User: The target is an antitoxin Xre/MbcA/ParS-like toxin-binding domain-containing protein from Legionellales: MNISENIQPRKNLVLTKAFCNLAKFYSLTGKDIKHITGISEAGFTRLNQGVKFISPDTKEGEMALLLLRVYRSLNSLVGNNHEKAKRWLNSRNQYFKKTPLEEMATVAGLVSVVNYLDAMRGKL

The starting binder is a nanobody: EVQLVESGGGLVQPGGSLRLSCAASGRTNGFLSEAWFRQAPGQEREFVAGILLQLDVTLYADSVRGRFTNSRDNSKNTLYLQMNSLRAEDTAVYYCAAIRMERDSENGRIKLTEYWGQGTLVTVSS

Predicted starting complex, target first:
């Protein structure tokens, strides 16, 4: 491990912690993370161990930011009820014609889920 | 098309109870949310209670929390508002509303359509 080469701004540490917490709260597996963000299963393990950090300047970092946006929107709607959020992510959604988790496995699908949740927050 | 019909309004004494119904018919698949609003004379329409159908989240205005219960019979496509411990300030026309979310077939963007019932009058008076 080379921590001195990965000395990061406070932003990258905060981002990495938020991302790992999101994965824990929603019970996302290393496979889920890989399918959504492109971060390898080994890379995700290193993020959880605190020996790797996410940079928003990478493609994987941009996907992680989009997933964090999904988390913040969904968590706001369910009032921190992670069980309701997990149920939604894993239930077939008529708009997507699949589960939101499956929809997020492509870049276009991840953006679609962000837009769906943004629309929902504006209509109640 | 989609039609929402409220019923169950009437005159009731303070402390009394009423149960409002909203029967939905037509193309009701794809509803994102359903809600009750109310409007007293000279006031703006205000939110009372609602449900985010896909999330199974029920929301209440602070003024009715603990007194009103929002529920749904999916087999009848009917939304209910059980109103208990009614007060004079609950006097209003109560409206049922629903939001449909679908993709616009021409451009793929989100299309939101609002549907409203015609209202049912609730009067709470001695």
């Amino acid at each position: 491990m080379n921590i001195s080469e990965n000395i990061q701004p406070r932003k990258n540490l905060v981002l990495t912690k938020a991302f790992c917490n999101l994965a824990k709260f929603y019970s996302l597996t290393g496979k889920d993370i890989k399918h959504i963000t492109g971060i390898s299963e080994a890379g995700f393990t290193r993020l959880n161990q605190g020996v790797k950090f996410i940079s928003p300047d990478t493609k994987e970092g941009e996907m992680a930011l989009l997933l964090l946006r999904v988390y913040r929107s969904l968590n706001s709607l369910v009032g921190n009820n992670h069980e309701k959020a997990k149920r939604w992510l894993n239930s077939r959604n008529q708009y997507f014609k699949k589960t939101p988790l499956e929809e997020m496995a492509t870049v276009a699908g991840l953006v679609s889920v962000v837009n769906y949740l943004d629309a929902m927050r504006g209509k109640l | 098309e989609v039609q929402l019909v409220e019923s169950g309004g009437g005159l009731v004494q303070p402390g009394g109870s009423l149960r409002l119904s909203c029967a939905a018919s037509g193309r009701t698949n794809g509803f994102l949310s359903e809600a009750w609003f109310r409007q007293a004379p000279g006031q703006e329409r205000e939110f009372v209670a609602g449900i985010l159908l896909q999330l199974d989240v029920t929301l209440y205005a602070d003024s009715v929390r603990g007194r009103f219960t929002n529920s749904r019979d999916n087999s009848k496509n009917t939304l209910y508002l059980q109103m208990n411990s009614l007060r004079a300030e609950d006097t209003a026309v109560y409206y049922c509303a629903a939001i449909r979310m679908e993709r616009d077939s021409e451009n793929g963007r989100i299309k939101l359509t609002e549907y409203w019932g015609q209202g049912t009058l609730v009067t709470v008076s001695s």

Where do they meet?

Reply: The nanobody's CDR2 loop covers a hydrophobic patch formed by the target's Leu77, Val78, Trp88 and Met120. CDR1 lies by target Gln94, Tyr116 and Met120, while CDR3 stretches from target Tyr95 to Lys123. Numbering is sequential along each chain, with no antibody scheme. Every structure and binding outcome here is a computational prediction, not a measurement.

User: Each step mutates the parent, the best design so far. What does binder Leu55 to Ile do?

Reply: The variant ranks lower. Leu55, in CDR2, nestles into that hydrophobic patch, whereas the Ile variant cannot be placed reliably on the target. Ile is also hydrophobic but branches nearer the backbone, so shape probably matters.

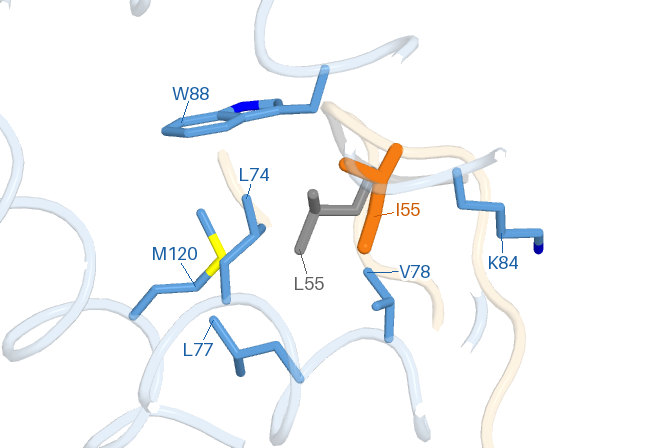
Leu55 to Ile overlaid on the parent's pose, with the old side chain gray, the new one orange, and target residues including Leu77, Val78 and Trp88 blue. The close-ups each come from a single predicted structure, whose polar contacts are dashed; the discussion ignores those that don't recur across predictions.

User: And Leu55 to Glu?

Reply: It is predicted to bind more weakly. No dependable pose emerges, but putting a charge into Leu's nonpolar surroundings is likely to be costly.

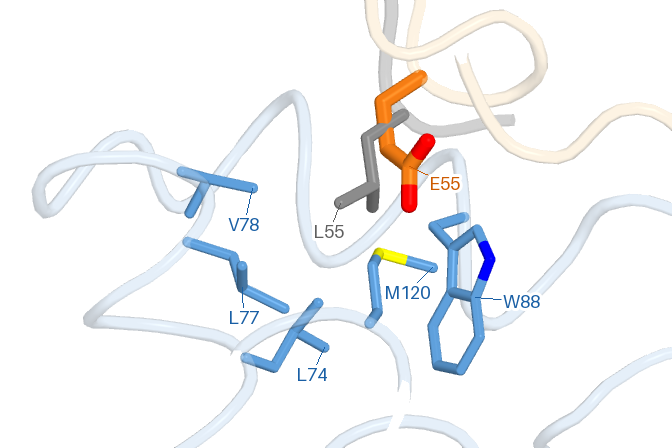
Leu55 to Glu overlaid on the parent's pose, near target Leu77, Trp88 and Met120.

User: What about Ile99 to Glu, in CDR3?

Reply: This ranks lower. Ile99 rests against target Lys123, so Glu might seem to offer a salt bridge. The variant's placement is too uncertain for contacts to explain the result.

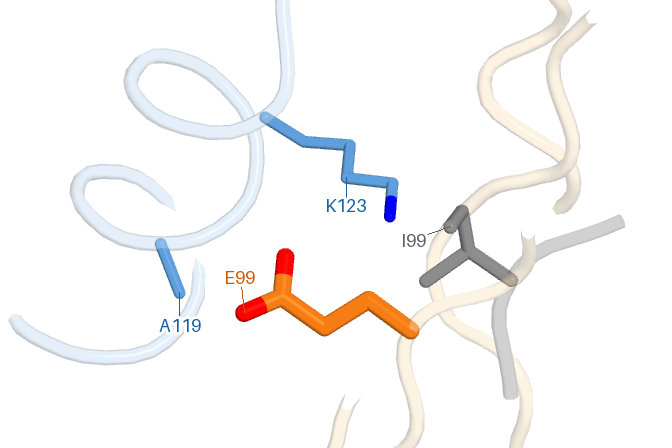
Ile99 to Glu beside target Ala119 and Lys123.

User: How does Leu55 to Ser fare?

Reply: The prediction is weaker binding, with no trustworthy pose. Small, polar Ser probably cannot cover the patch that Leu fills.

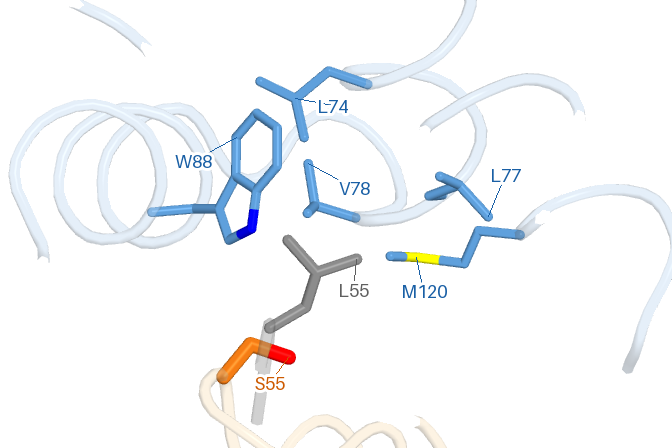
Leu55 to Ser overlaid on the parent's pose, near target Leu77, Val78 and Trp88.

User: And Met101 to Leu?

Reply: That mutation ranks lower. Met101, in CDR3, lies against target Tyr95 and Tyr116, while the Leu variant has no clear placement. A shorter, branched side chain may fit those rings less well.

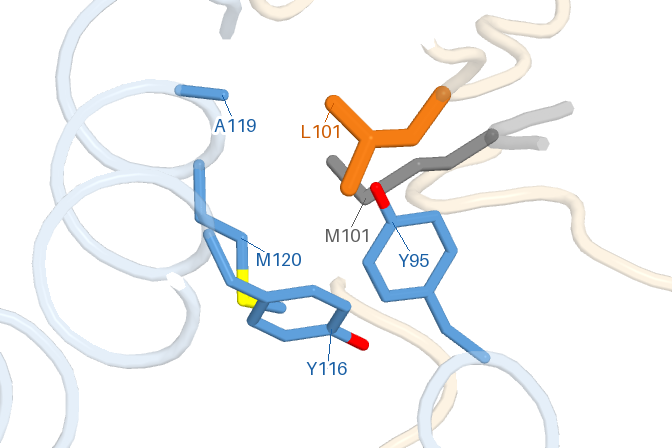
Met101 to Leu among target Tyr95, Tyr116, Ala119 and Met120.

User: What happens with Gly30 to Gln plus Leu52 to Ile?

Reply: The rank is about the same, so the starting design remains the parent. In CDR1, Gln30 leans on target Gln94, replacing Gly's backbone hydrogen bond. In CDR2, Ile52 keeps contact with target Met120 and Leu124 but loses Leu77. Binder Gln54 gains hydrogen bonds to target Trp88 and Tyr116, so gains and losses may cancel.

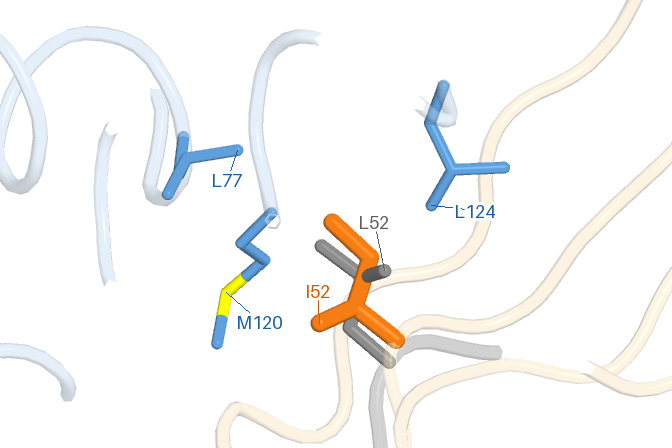
Leu52 to Ile beside target Leu77, Met120 and Leu124.

User: And Gly30 to Arg with Gln54 to Asn?

Reply: The pair ranks lower. In the parent, Gly30 bonds to target Gln94, and Gln54 only grazes target Trp88, Arg92, Asn93 and Tyr116. The variant's pose is uncertain, and neither mutation can be singled out.

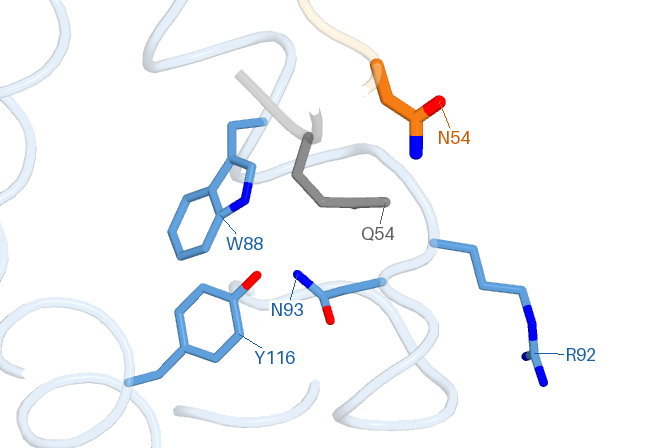
Gln54 to Asn overlaid on the parent's pose, near target Trp88, Arg92, Asn93 and Tyr116.

User: What does Ile110 to Pro do?

Reply: It is predicted to bind far more tightly and becomes the parent. Ile110, in CDR3, touches target Tyr95 and Asn115, whereas Pro sits against Asn115 and Ala119. Binder Arg103 also gains a salt bridge to target Glu103 and a hydrogen bond to target Ser112. Proline restricts the backbone and may hold the loop in a shape that suits this helix.

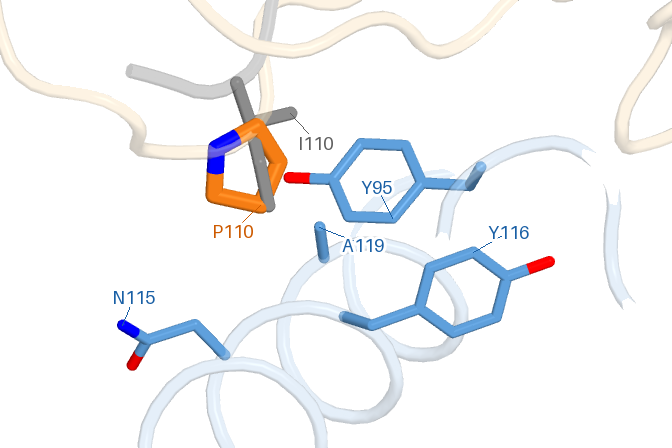
Ile110 to Pro among target Tyr95, Asn115, Tyr116 and Ala119.

User: How about Asn29 to Ser with Glu114 to Arg?

Reply: This step ranks higher, and both mutations carry forward. Either residue at CDR1 position 29 just brushes target Gln94. In CDR3, Glu114's salt bridge to target Lys123 gives way to a hydrogen bond from Arg to the backbone of target Leu124. Binder Ser33 now bonds to the Lys123 backbone, and framework Phe37 meets Leu124. A closer fit around the target's tail may explain the gain, though neither mutation is tested alone.

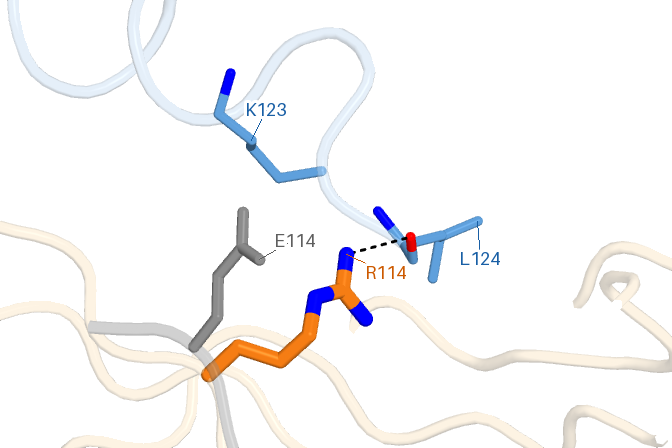
Glu114 to Arg beside target Lys123 and Leu124.

User: And Leu112 to Lys?

Reply: Tighter binding is predicted, making this the new parent. Leu112, in CDR3, simply rests on target Lys123, but Lys hydrogen-bonds to the backbone of target Ala119, Gly122 and Lys123. Its amine probably suits the exposed carbonyls where the helix ends. Binder Gln54 gains bonds to target Trp88 and Tyr116, although binder Ser33 loses its bond.

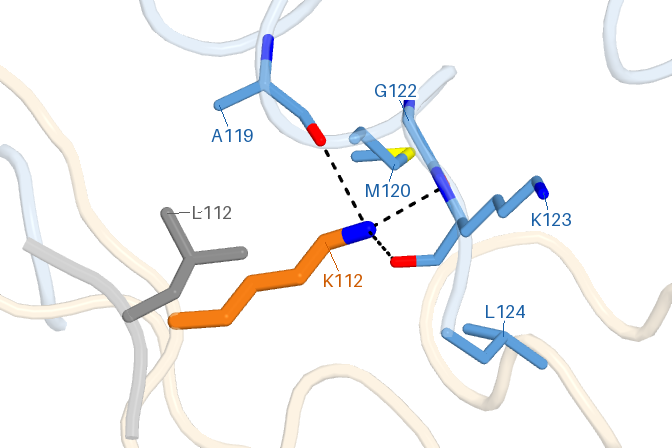
Leu112 to Lys beside target Ala119, Gly122 and Lys123.

User: What comes of Gly50 to Asn with Arg109 to Met?

Reply: Together they rank lower. Position 50, in CDR2, hardly reaches target Leu124 either way. In CDR3, Met109 touches target Asn115 without Arg's hydrogen bond, and binder Phe47, Arg103 and Pro110 each lose a contact. The missing bond may matter, but the two mutations' effects cannot be separated.

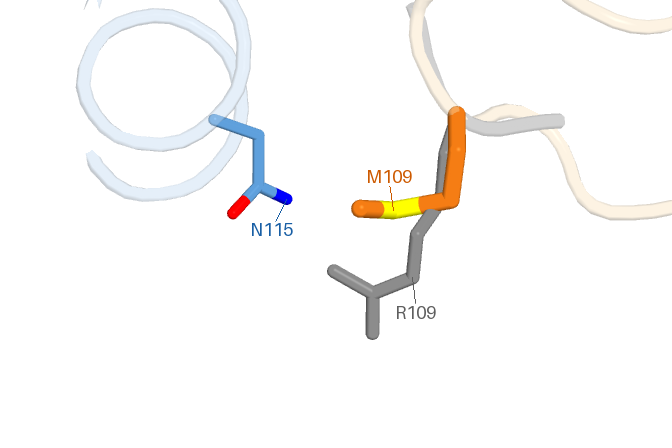
Arg109 to Met beside target Asn115.

User: And Lys112 to Ser?

Reply: The variant is predicted to bind more weakly. Ser only skims target Lys123, and Lys112's hydrogen bonds to the target backbone vanish. Taken with Leu, this suggests the position needs both reach and a hydrogen-bond donor.

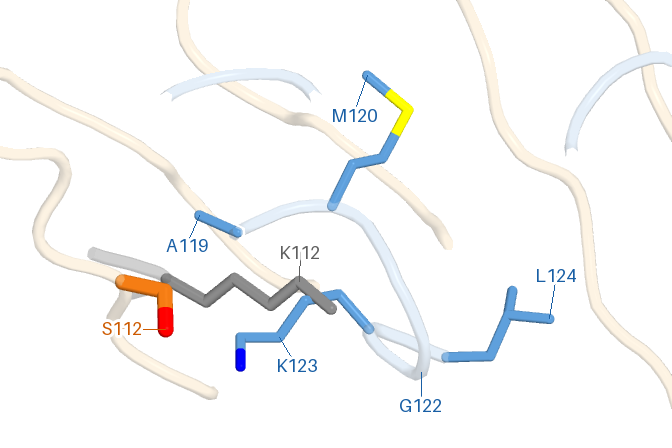
Lys112 to Ser beside target Ala119, Gly122 and Lys123.

User: What about Met101 to Gln?

Reply: It ranks far lower. In this parent, Met101 contacts target Tyr95, Tyr116, Ala119 and Met120, while Gln retains only Tyr95. Gln is similar in length, but its amide probably suits this nonpolar surface poorly. With the Leu result, that points to a need for a flexible, unbranched, hydrophobic side chain.

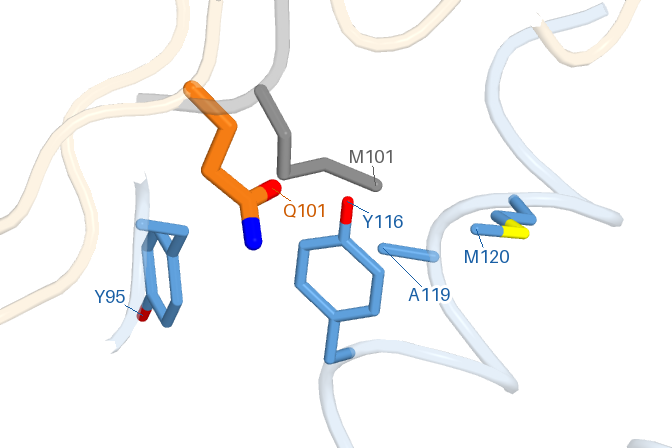
Met101 to Gln among target Tyr95, Tyr116, Ala119 and Met120.

User: How do Gly30 to Leu and Leu32 to Tyr fare together?

Reply: This CDR1 pair ranks lower. Leu30 lies against target Gln94 and Tyr95, where Gly makes little contact, and Tyr32 keeps Leu's contact with target Met120. Binder Gln54 and Arg103 switch hydrogen-bond partners, and Pro110 loses target Tyr116. These mixed changes give no clear explanation.

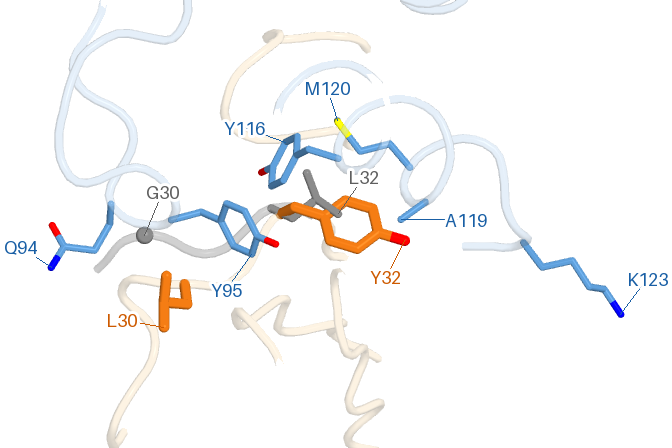
Gly30 to Leu and Leu32 to Tyr near target Gln94, Tyr95 and Met120.

User: And Leu32 to Tyr with Glu102 to Ser?

Reply: Predicted binding is about unchanged, and the parent stays. Tyr32 reaches target Leu124 as well as Met120, while CDR3 position 102 only grazes target Tyr95 either way. Binder Gly30 gains a backbone bond to target Gln94, but binder Gln54 loses its bonds to Trp88 and Tyr116, perhaps an even trade.

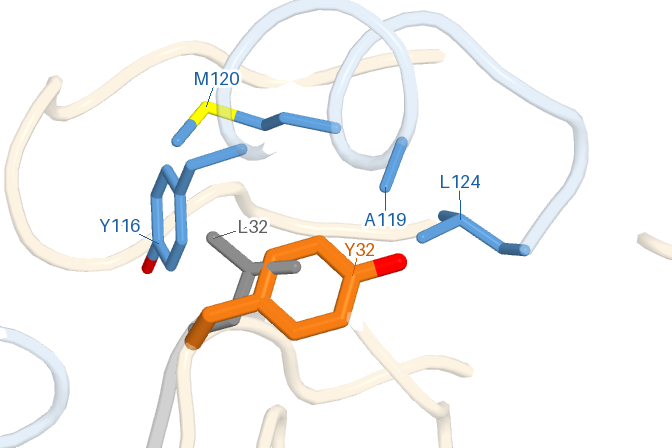
Leu32 to Tyr near target Tyr116, Met120 and Leu124.

User: What does Asn107 to Thr do?

Reply: It ranks about level with the parent and is not kept. Neither side chain makes lasting contact from this CDR3 position. Binder Arg103 loses its bond to the backbone of target Tyr95 at no evident cost.

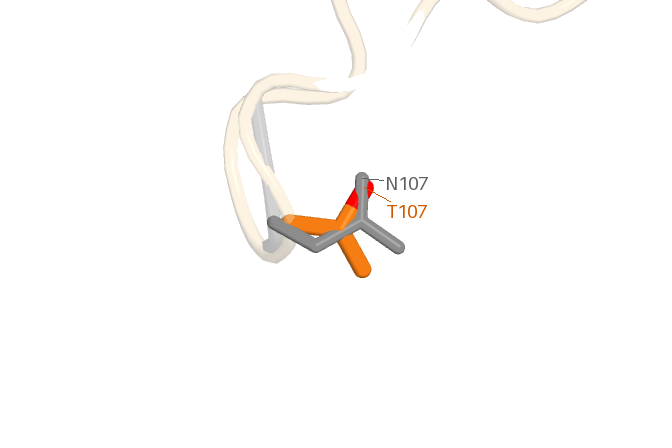
Asn107 to Thr, with no target residue close enough to draw.

User: Which design is best overall?

Reply: The one carrying Asn29 to Ser, Ile110 to Pro, Leu112 to Lys and Glu114 to Arg. It ranks far higher than the start, with a confidently predicted interface.

Its sequence is: EVQLVESGGGLVQPGGSLRLSCAASGRTSGFLSEAWFRQAPGQEREFVAGILLQLDVTLYADSVRGRFTNSRDNSKNTLYLQMNSLRAEDTAVYYCAAIRMERDSENGRPKKTRYWGQGTLVTVSS

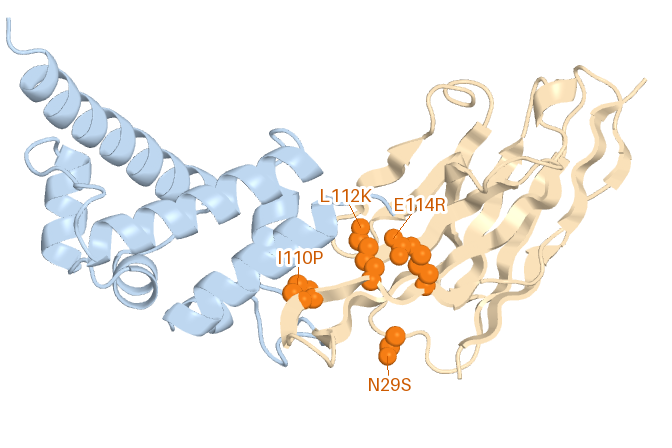
The whole final complex, with the target pale blue, the binder pale orange and side chains that differ from the start as orange spheres.

User: What does this target want from a binder?

Reply: The predictions favor hydrophobic anchors of a particular shape: binder Leu55 on target Leu77, Val78, Trp88 and Met120, and flexible Met101 on target Tyr95, Tyr116, Ala119 and Met120. They also favor a rigid Pro110 against the helix bearing target Asn115, and a long hydrogen-bond donor, Lys112, reaching the backbone at that helix's end.

Binder Gln54, Arg109 and Arg114 add hydrogen bonds around these anchors, though each is mutated only in a pair, so its own worth is uncertain. The predictions argue against Ile, Glu or Ser at binder position 55, Leu or Gln at 101, Glu at 99, and a short or nonpolar side chain at 112.